# Reading a nanobody interface on a TonB C-terminal domain

The target is a TonB C-terminal domain-containing protein from Microvirga, or possibly one domain of it. Its site combines a helix face with a neighboring strand and nearby loops. The binder is a 121-residue nanobody.

Target sequence: MFVLMGAIPAQALSKSEKTALVGILVAQIARCYSPAPGQTEAAIIKLHLERNGSVADLQVLEPQPNSETNQAVIQAAERAIRRCAHFEIPAKFGASYDLWKRVTIQLGR

Starting nanobody: QVQLVESGGRLVQTGGSLRLSCAASGDTDSINVIGWFRQAPGKEREFVAAIILSEDLTYYADSVAGRFTISRDNAKNTVALQMNSLKPEDTAIYYCAAVLKDSRYYEFGYWGQGTQVTVSS

Co-folded model of the target and the binder:
Amino acid sequence: MFVLMGAIPAQALSKSEKTALVGILVAQIARCYSPAPGQTEAAIIKLHLERNGSVADLQVLEPQPNSETNQAVIQAAERAIRRCAHFEIPAKFGASYDLWKRVTIQLGR
Amino acid sequence: QVQLVESGGRLVQTGGSLRLSCAASGDTDSINVIGWFRQAPGKEREFVAAIILSEDLTYYADSVAGRFTISRDNAKNTVALQMNSLKPEDTAIYYCAAVLKDSRYYEFGYWGQGTQVTVSS
């Protein structure tokens, strides 16, 4: 094993890096999202991102699909991710991939 | 904790230009993202543009890309939306909104009261 790996720190996202990454994700998702007509509640979703920024998986955590209104909210969130199946993540966040490969977001405006 | 006030909305002719401003006050150091949204009568509110303040990265809705520019104004607490080549379809109330650095969920949690933009033919 080459010792240079130990000289390149693998660390948690700093506060400034987390702040920037959150903003990058929120802004890009906002481009693709249209709320369901009459929507009053948010969808909470979990994304698994690949290292290149592509969406590998989507899980809707809230709401439950137990009404037509909730189903419409879920469908709007799924449509947004289908439209934005790839996020542009600046290269400087590559070393921190393990910290952003799974993110939880709220959609509901 | 954070207050946002839009200004600059008015009546303009098709093809004209207009500059909106979003002034933030309160705990402005806590702001991560400023975004612009708009809502036309009878329609849902839609995204227009956003700027990530720490990175000066910007994002635009497809419908405005190439015509609108979001930027920081000379005052650090002010974000501008320069709107060029305006169309009647751009008629709406324009809102600025903020994402805070410590939000539990990634969301625009603070909103201004809106400024009316009307584009006549």

Numbering is sequential along each chain, without an antibody scheme. Mutations always refer to the binder, and each round is compared with the baseline, the best design so far. Every structure and effect here comes from computational prediction of the interface, not from measurement.

## Nonpolar contacts in CDR3 and CDR2

Round 1 combines V99L and Y106M in CDR3. Binder Val99 grazes target Val26, while binder Tyr106 rests on target Val22, Val26 and Ile105. Predicted binding is essentially unchanged. Leu99 packs on Val26 and Met106 keeps tyrosine's partners, suggesting that this patch does not require a ring.

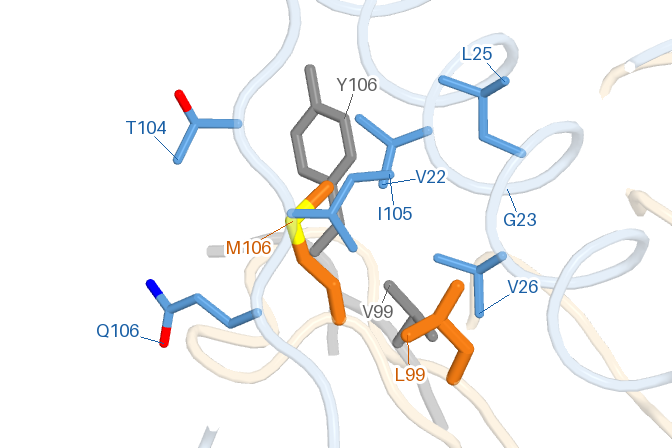
Y106M and V99L near target Val22, Val26 and Ile105, with old side chains gray, new ones orange and target residues blue. Dashes in these pictures mark polar contacts in a single prediction; only those that persist from model to model count as bonds in the text.

Round 2 pairs L57Y in CDR2 with E107Y in CDR3. Binder Leu57 touches target Ile24, and binder Glu107 hydrogen-bonds to target Gln106 and forms a salt bridge with target Arg109. Again, predicted binding barely moves. Tyr57 additionally reaches target Pro90, while Tyr107 lies against Gln106 without either polar bond, so gains and losses may cancel.

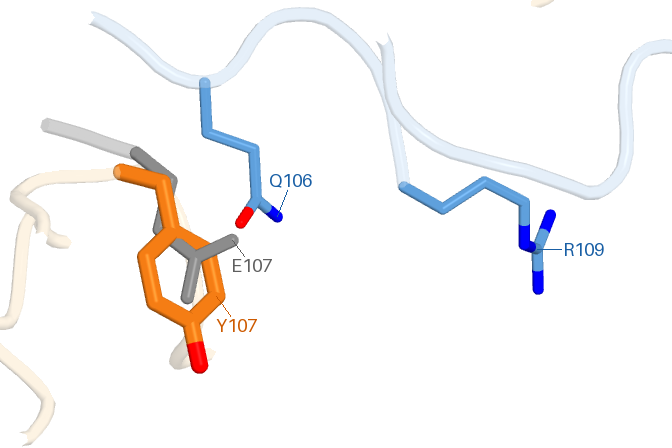
E107Y beside target Gln106 and Arg109.

## The aromatic residues and their surroundings

Round 3 makes A50L and Y59I in CDR2. Binder Ala50 just brushes target Ala27; binder Tyr59 covers target Ala27, Gln28 and Arg31 and hydrogen-bonds to Gln28. The pair is computed to be strongly unfavorable, and no reliable pose emerges. Leucine may crowd the helix, or isoleucine may be a poor substitute for tyrosine's reach and hydroxyl.

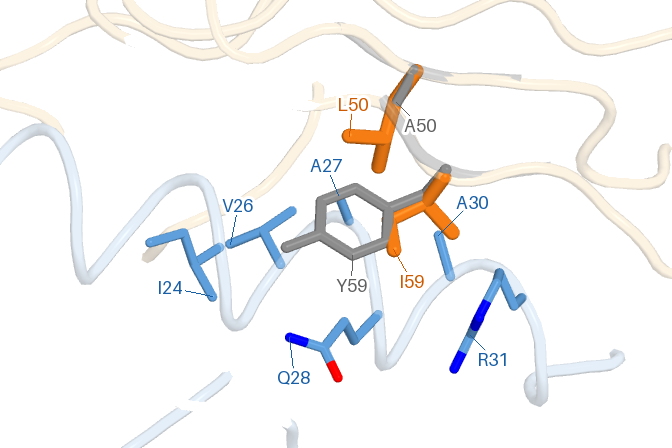
Y59I and A50L, laid onto the earlier pose, near target Ala27, Gln28 and Arg31.

Round 4 introduces L57M and F108Y, where binder Leu57 meets target Ile24 and binder Phe108, in CDR3, meets target Val26. By the model, this variant is far less likely to bind. Its placement is uncertain, leaving no contacts to explain why such conservative changes cost so much.

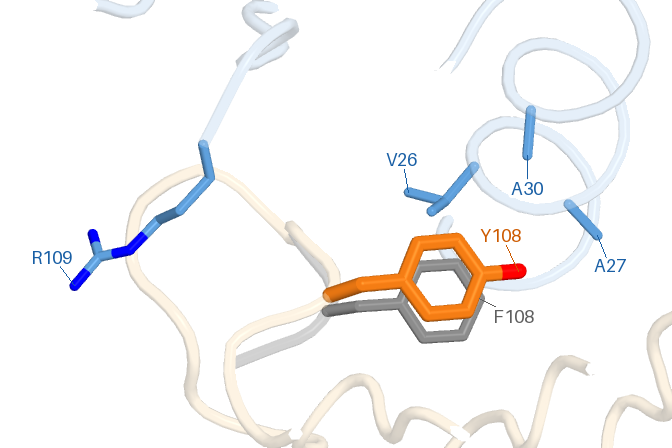
F108Y near target Val26, Ala27 and Ala30.

Round 5 tests Y105I and G109V in CDR3. Binder Tyr105 spreads over target Ile44, Thr104 and Gln106, and binder Gly109 scarcely reaches target Arg109. Predicted binding is sharply reduced, and the model cannot settle on a pose. Losing the broad ring could matter, as could replacing a flexible glycine with a branched residue.

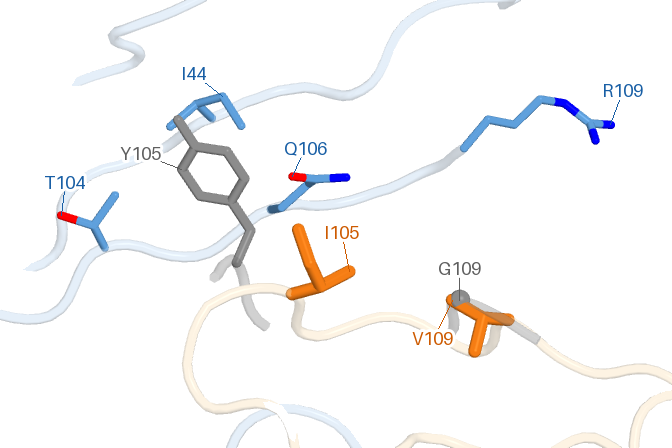
Y105I and G109V near target Ile44, Thr104, Gln106 and Arg109.

Round 6 couples F108Y with D102N, also in CDR3. Binder Phe108 sits on target Val26, whereas binder Asp102 has no stable partner on the target. The combination is computed to be unfavorable. Tyr108 still touches Val26 and Asn102 remains unengaged, so the contacts offer no explanation. Both variants carrying F108Y fare poorly, which hints that a hydroxyl is unwelcome on this nonpolar surface, though neither isolates it.

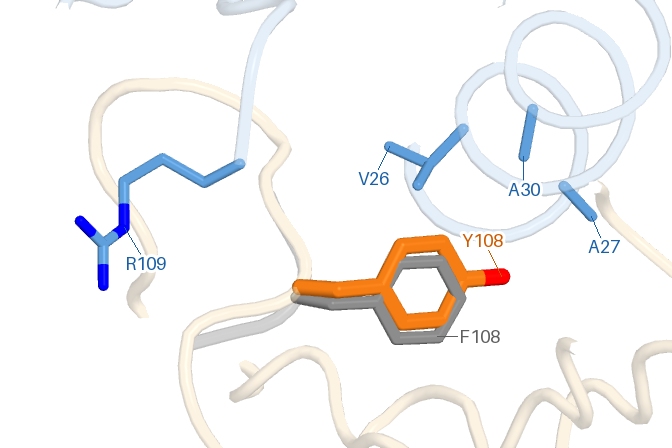
F108Y beside target Val26 and Ala30.

Round 7 makes Y59S alone, replacing the binder ring that spans target Ala27, Gln28 and Arg31. Predicted binding is reduced. Ser59 only skims Ala27 and Arg31, and the hydrogen bond to Gln28 disappears. Serine keeps a hydroxyl but is probably too short to use it here.

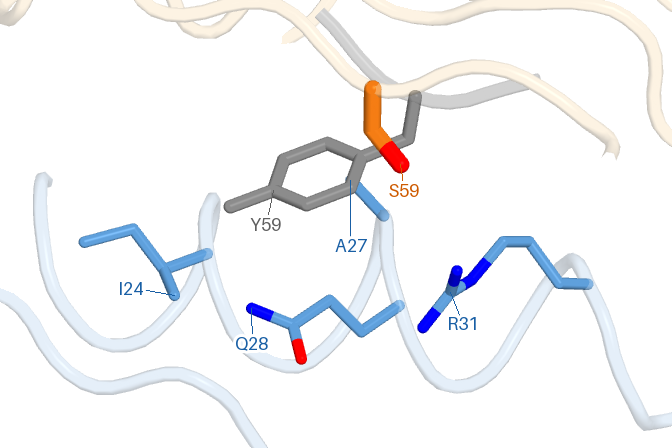
Y59S facing target Ala27, Gln28 and Arg31.

Round 8 joins N32S in CDR1 with Y59H. Binder Asn32 packs on target Thr19 and hydrogen-bonds to its backbone, while binder Tyr59 bonds to target Gln28. The result is much less likely to bind, by the model, and has no dependable pose. Shortening both side chains may loosen two attachments to the helix at once.

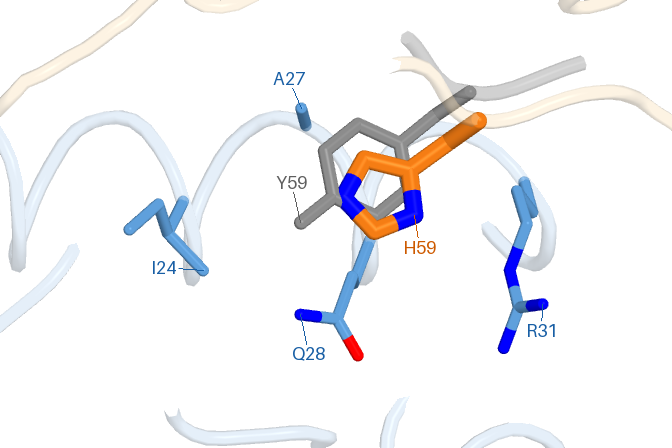
Y59H near target Ala27, Gln28 and Arg31.

## CDR3 along the target strand

Round 9 tries Y105H, changing the binder ring that lies over target Ile44, Thr104 and Gln106. Predicted binding stays about level. His105 gives up Ile44 and Thr104 but packs against and hydrogen-bonds to Gln106. The polar bond plausibly compensates for the smaller surface.

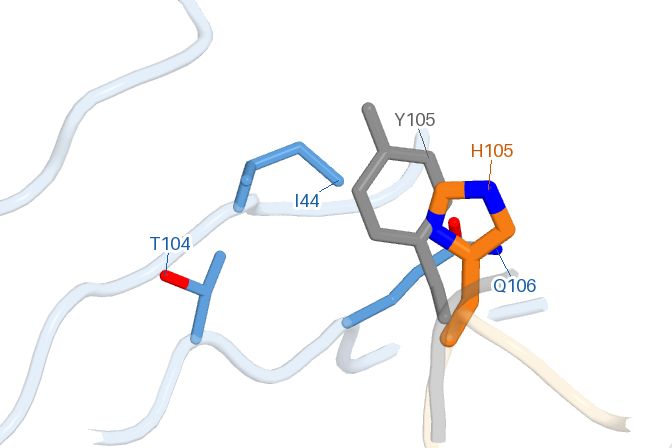
Y105H beside target Ile44, Thr104 and Gln106.

Round 10 makes Y106N, at the binder residue resting on target Val22, Val26 and Ile105. The mutation is computed to be favorable and enters the baseline. Asn106 keeps Val22 and hydrogen-bonds to the backbone of target Thr104. Binder Tyr105 gains a backbone-to-backbone bond with target Gln106, and binder framework residue Glu44 reaches target Pro35, although binder Glu107 loses its hydrogen bond to Gln106. The small amide seems to let CDR3 pair with the strand, which nonpolar packing alone does not achieve.

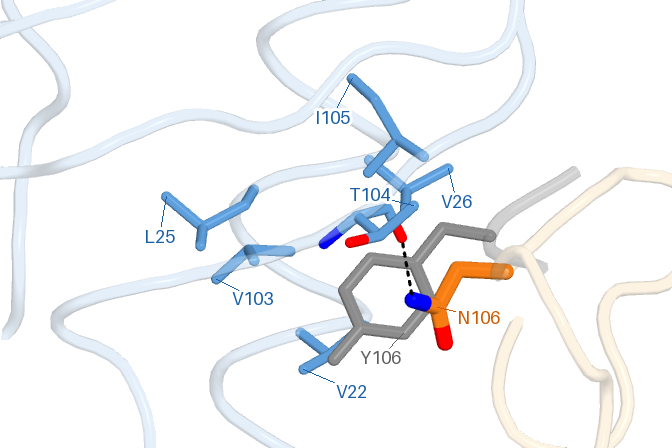
Y106N near target Val22, Val26, Thr104 and Ile105.

Round 11 applies N106F and E107Y. Binder Asn106 touches target Val22 and bonds to the target Thr104 backbone; binder Glu107 leans on target Gln106. By the model, the variant is less likely to bind. Phe106 covers target Val22, Val26 and Ile105, and Tyr107 stays on Gln106, but both new hydrogen bonds to the strand vanish. The restored packing apparently does not repay that loss.

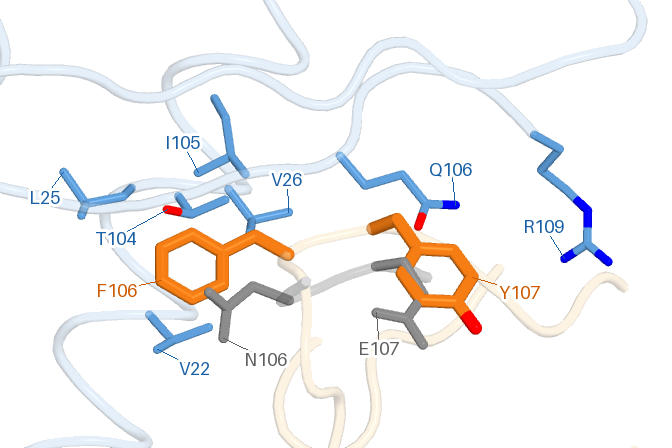
N106F and E107Y near target Val22, Val26, Ile105 and Gln106.

Round 12 combines Y105N with N106F. Binder Tyr105 and Asn106 hold the backbones of target Gln106 and Thr104, respectively, and the tyrosine also covers target Ile44. Predicted binding is reduced. Phe106 touches target Val22, Leu25, Val26 and Ile105, but Asn105 retains only packing on Gln106. Once more, the lost bonds to the strand are a likely cause.

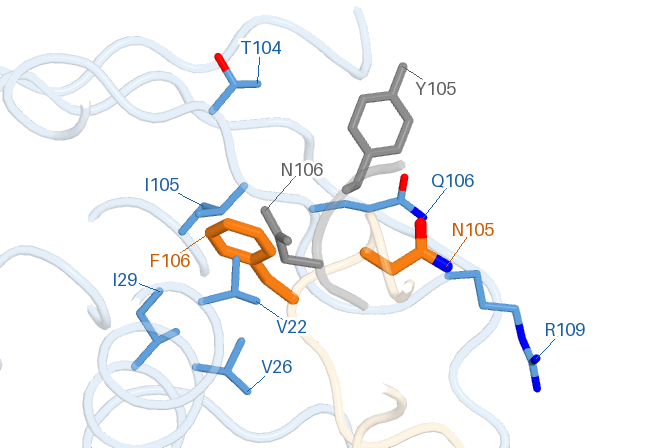
N106F and Y105N near target Val22, Val26, Thr104 and Gln106.

## Charged residues around the site

Round 13 makes E55D in CDR2. Binder Glu55 packs on target Ala20 and Phe93 and forms a salt bridge with target Lys92. This single mutation is computed to be highly unfavorable, with no trustworthy pose. Aspartate keeps the charge but is one methylene shorter, so reach probably matters.

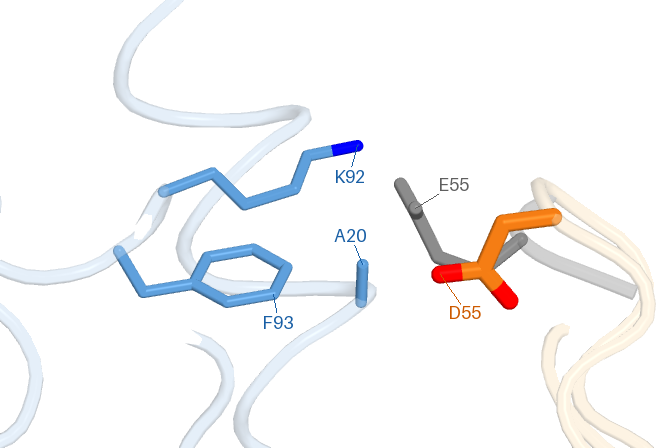
E55D, laid onto the earlier pose, near target Ala20, Lys92 and Phe93.

Round 14 pairs E55H with N106F, replacing the binder's partners for target Lys92 and the target Thr104 backbone. Predicted binding is greatly reduced. His55 keeps only target Ala20, while Phe106 packs widely, from target Val22 to Ile105, without asparagine's hydrogen bond. The missing salt bridge may explain why this drop exceeds those of the other N106F variants.

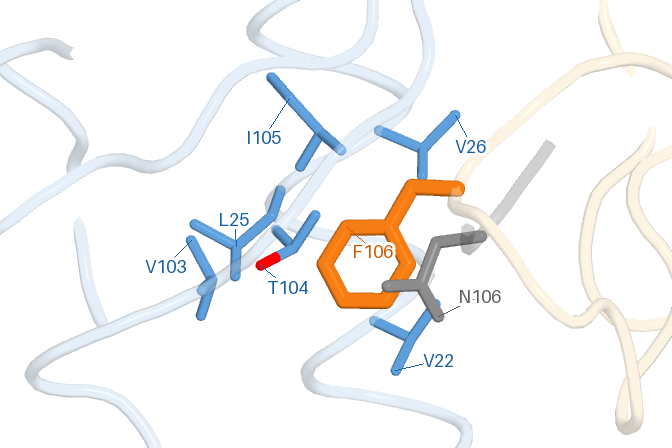
N106F among target Val22, Leu25, Val26, Val103 and Ile105.

Round 15 introduces K101R and Y105E in CDR3. Binder Lys101 touches target Thr19, and binder Tyr105 lies across target Ile44, Thr104 and Gln106. The model finds this design far less likely to bind, and its pose shifts. Arg101 stays on Thr19, but Glu105 makes no lasting contact and binder Asn106 loses its bond to Thr104. Glutamate is the likelier culprit, perhaps because it offers no flat surface to the strand.

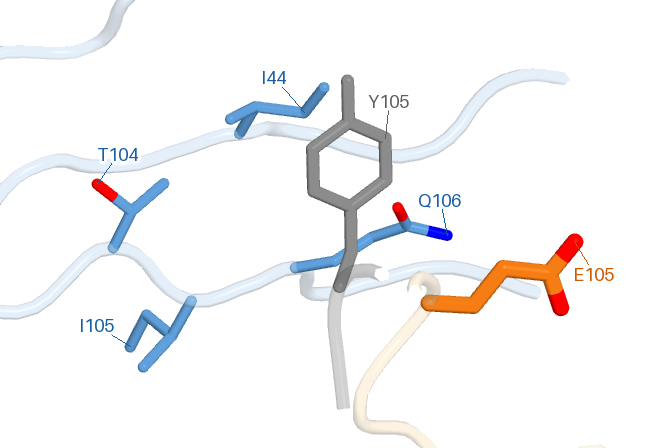
Y105E near target Ile44, Thr104 and Gln106.

## The helix face and its adjoining loops

Round 16 makes R104E and E107W in CDR3. Binder Arg104 has no consistent target contact, and binder Glu107 touches only target Gln106. Predicted binding is improved, and both mutations are carried forward. Trp107 contacts target Val26, Ala30, Tyr33, Gln106, Leu107 and Gly108, while Glu104 merely grazes Gln106 and binder Tyr105 slips off target Ile44 and Thr104. The large indole probably drives the gain by bridging helix and strand, which tyrosine here does not do, although the charge reversal at 104 may contribute.

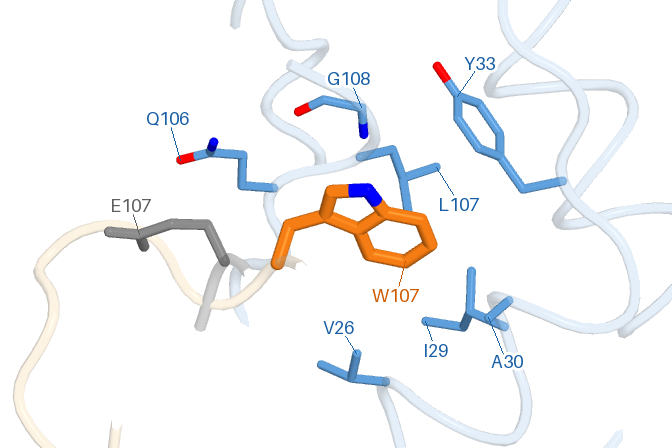
E107W among target Val26, Ala30, Tyr33, Gln106 and Leu107.

Round 17 tests Y59D, with binder Tyr59 now lying on target Ala27 and Gln28. There is no appreciable change in predicted binding, so the baseline stands. Asp59 trades those contacts for packing and a salt bridge with target Arg31. Unlike serine in the earlier background, it finds a new partner, which seems to offset losing the ring.

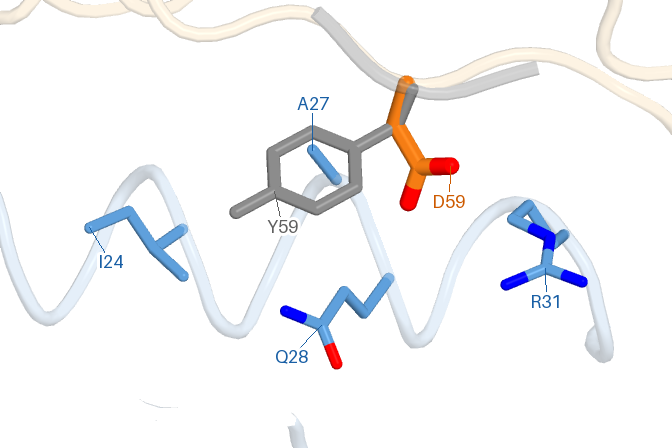
Y59D beside target Ala27, Gln28 and Arg31.

Round 18 combines I52V and Y59N in CDR2. Binder Ile52 sits on target Gly23 and Ile24, and binder Tyr59 on target Ala27 and Gln28. The pair is computed to be favorable and joins the baseline. Val52 keeps the same partners, while Asn59 hydrogen-bonds to the Ala27 backbone and packs on Gln28. Binder Ala50, Glu55 and Leu57 gain contacts with target Ala27, Ile24 and Pro90, respectively. The smaller side chains may let CDR2 settle closer, but their contributions cannot be separated.

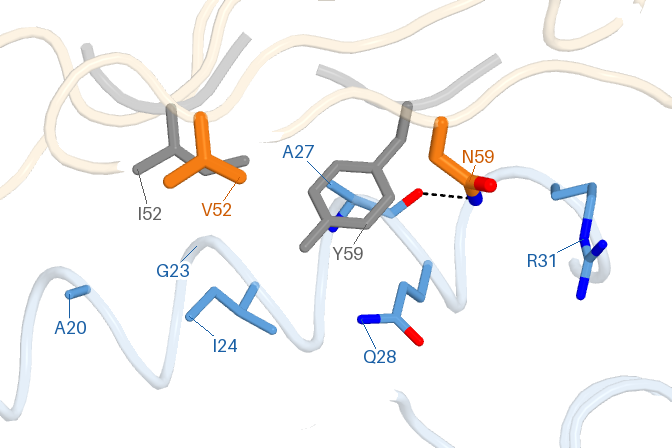
I52V and Y59N along target Gly23, Ile24, Ala27 and Gln28.

## The assembled interface

The best design carries I52V, Y59N, R104E, Y106N and E107W. Its predicted binding is greatly improved over the start, and its interface is modelled with confidence.

Final nanobody: QVQLVESGGRLVQTGGSLRLSCAASGDTDSINVIGWFRQAPGKEREFVAAIVLSEDLTNYADSVAGRFTISRDNAKNTVALQMNSLKPEDTAIYYCAAVLKDSEYNWFGYWGQGTQVTVSS

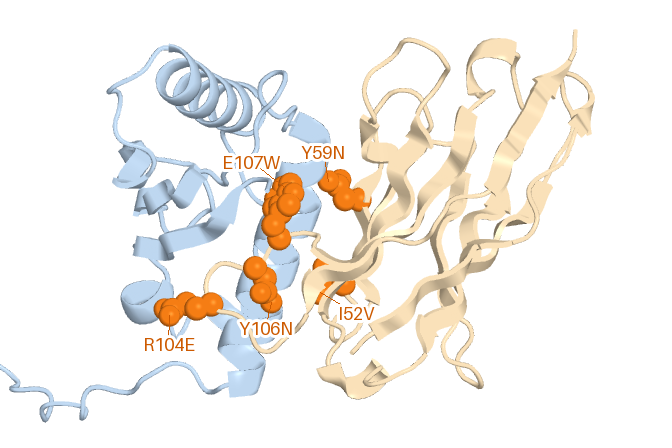
The final complex, with the target pale blue, the binder pale orange and side chains that differ from the start as orange spheres.

## What this target wants from a binder

Between helix and strand, the predictions favor a large aromatic at binder position 107, where tryptophan spans target Val26, Ile29, Ala30, Tyr33 and Gln106 through Gly108. Beside it, they favor Phe108 on target Val26 and Ala30, and a ring at 105, tyrosine or histidine, against target Gln106. At 106, asparagine beats tyrosine and every phenylalanine variant, although it has no steady target contact in the final model, so its role there is uncertain.

Along the helix, the favored arrangement places compact binder residues Val33, Ala50 and Val52 over target Gly23, Ile24 and Ala27, with binder Asn32 bonded to target Thr19 and framework Phe47 on target Ala30 and Arg31. Position 59 appears to need a side chain that engages the helix, with asparagine doing best alongside Val52. Position 55 calls for glutamate's charge and length to reach target Lys92.

The predictions argue against shortening Glu55 or placing serine at 59. With less certainty, because these mutations appear only in pairs, they also discourage histidine at 55, isoleucine or histidine at 59, tyrosine at 108, and giving up the ring at 105.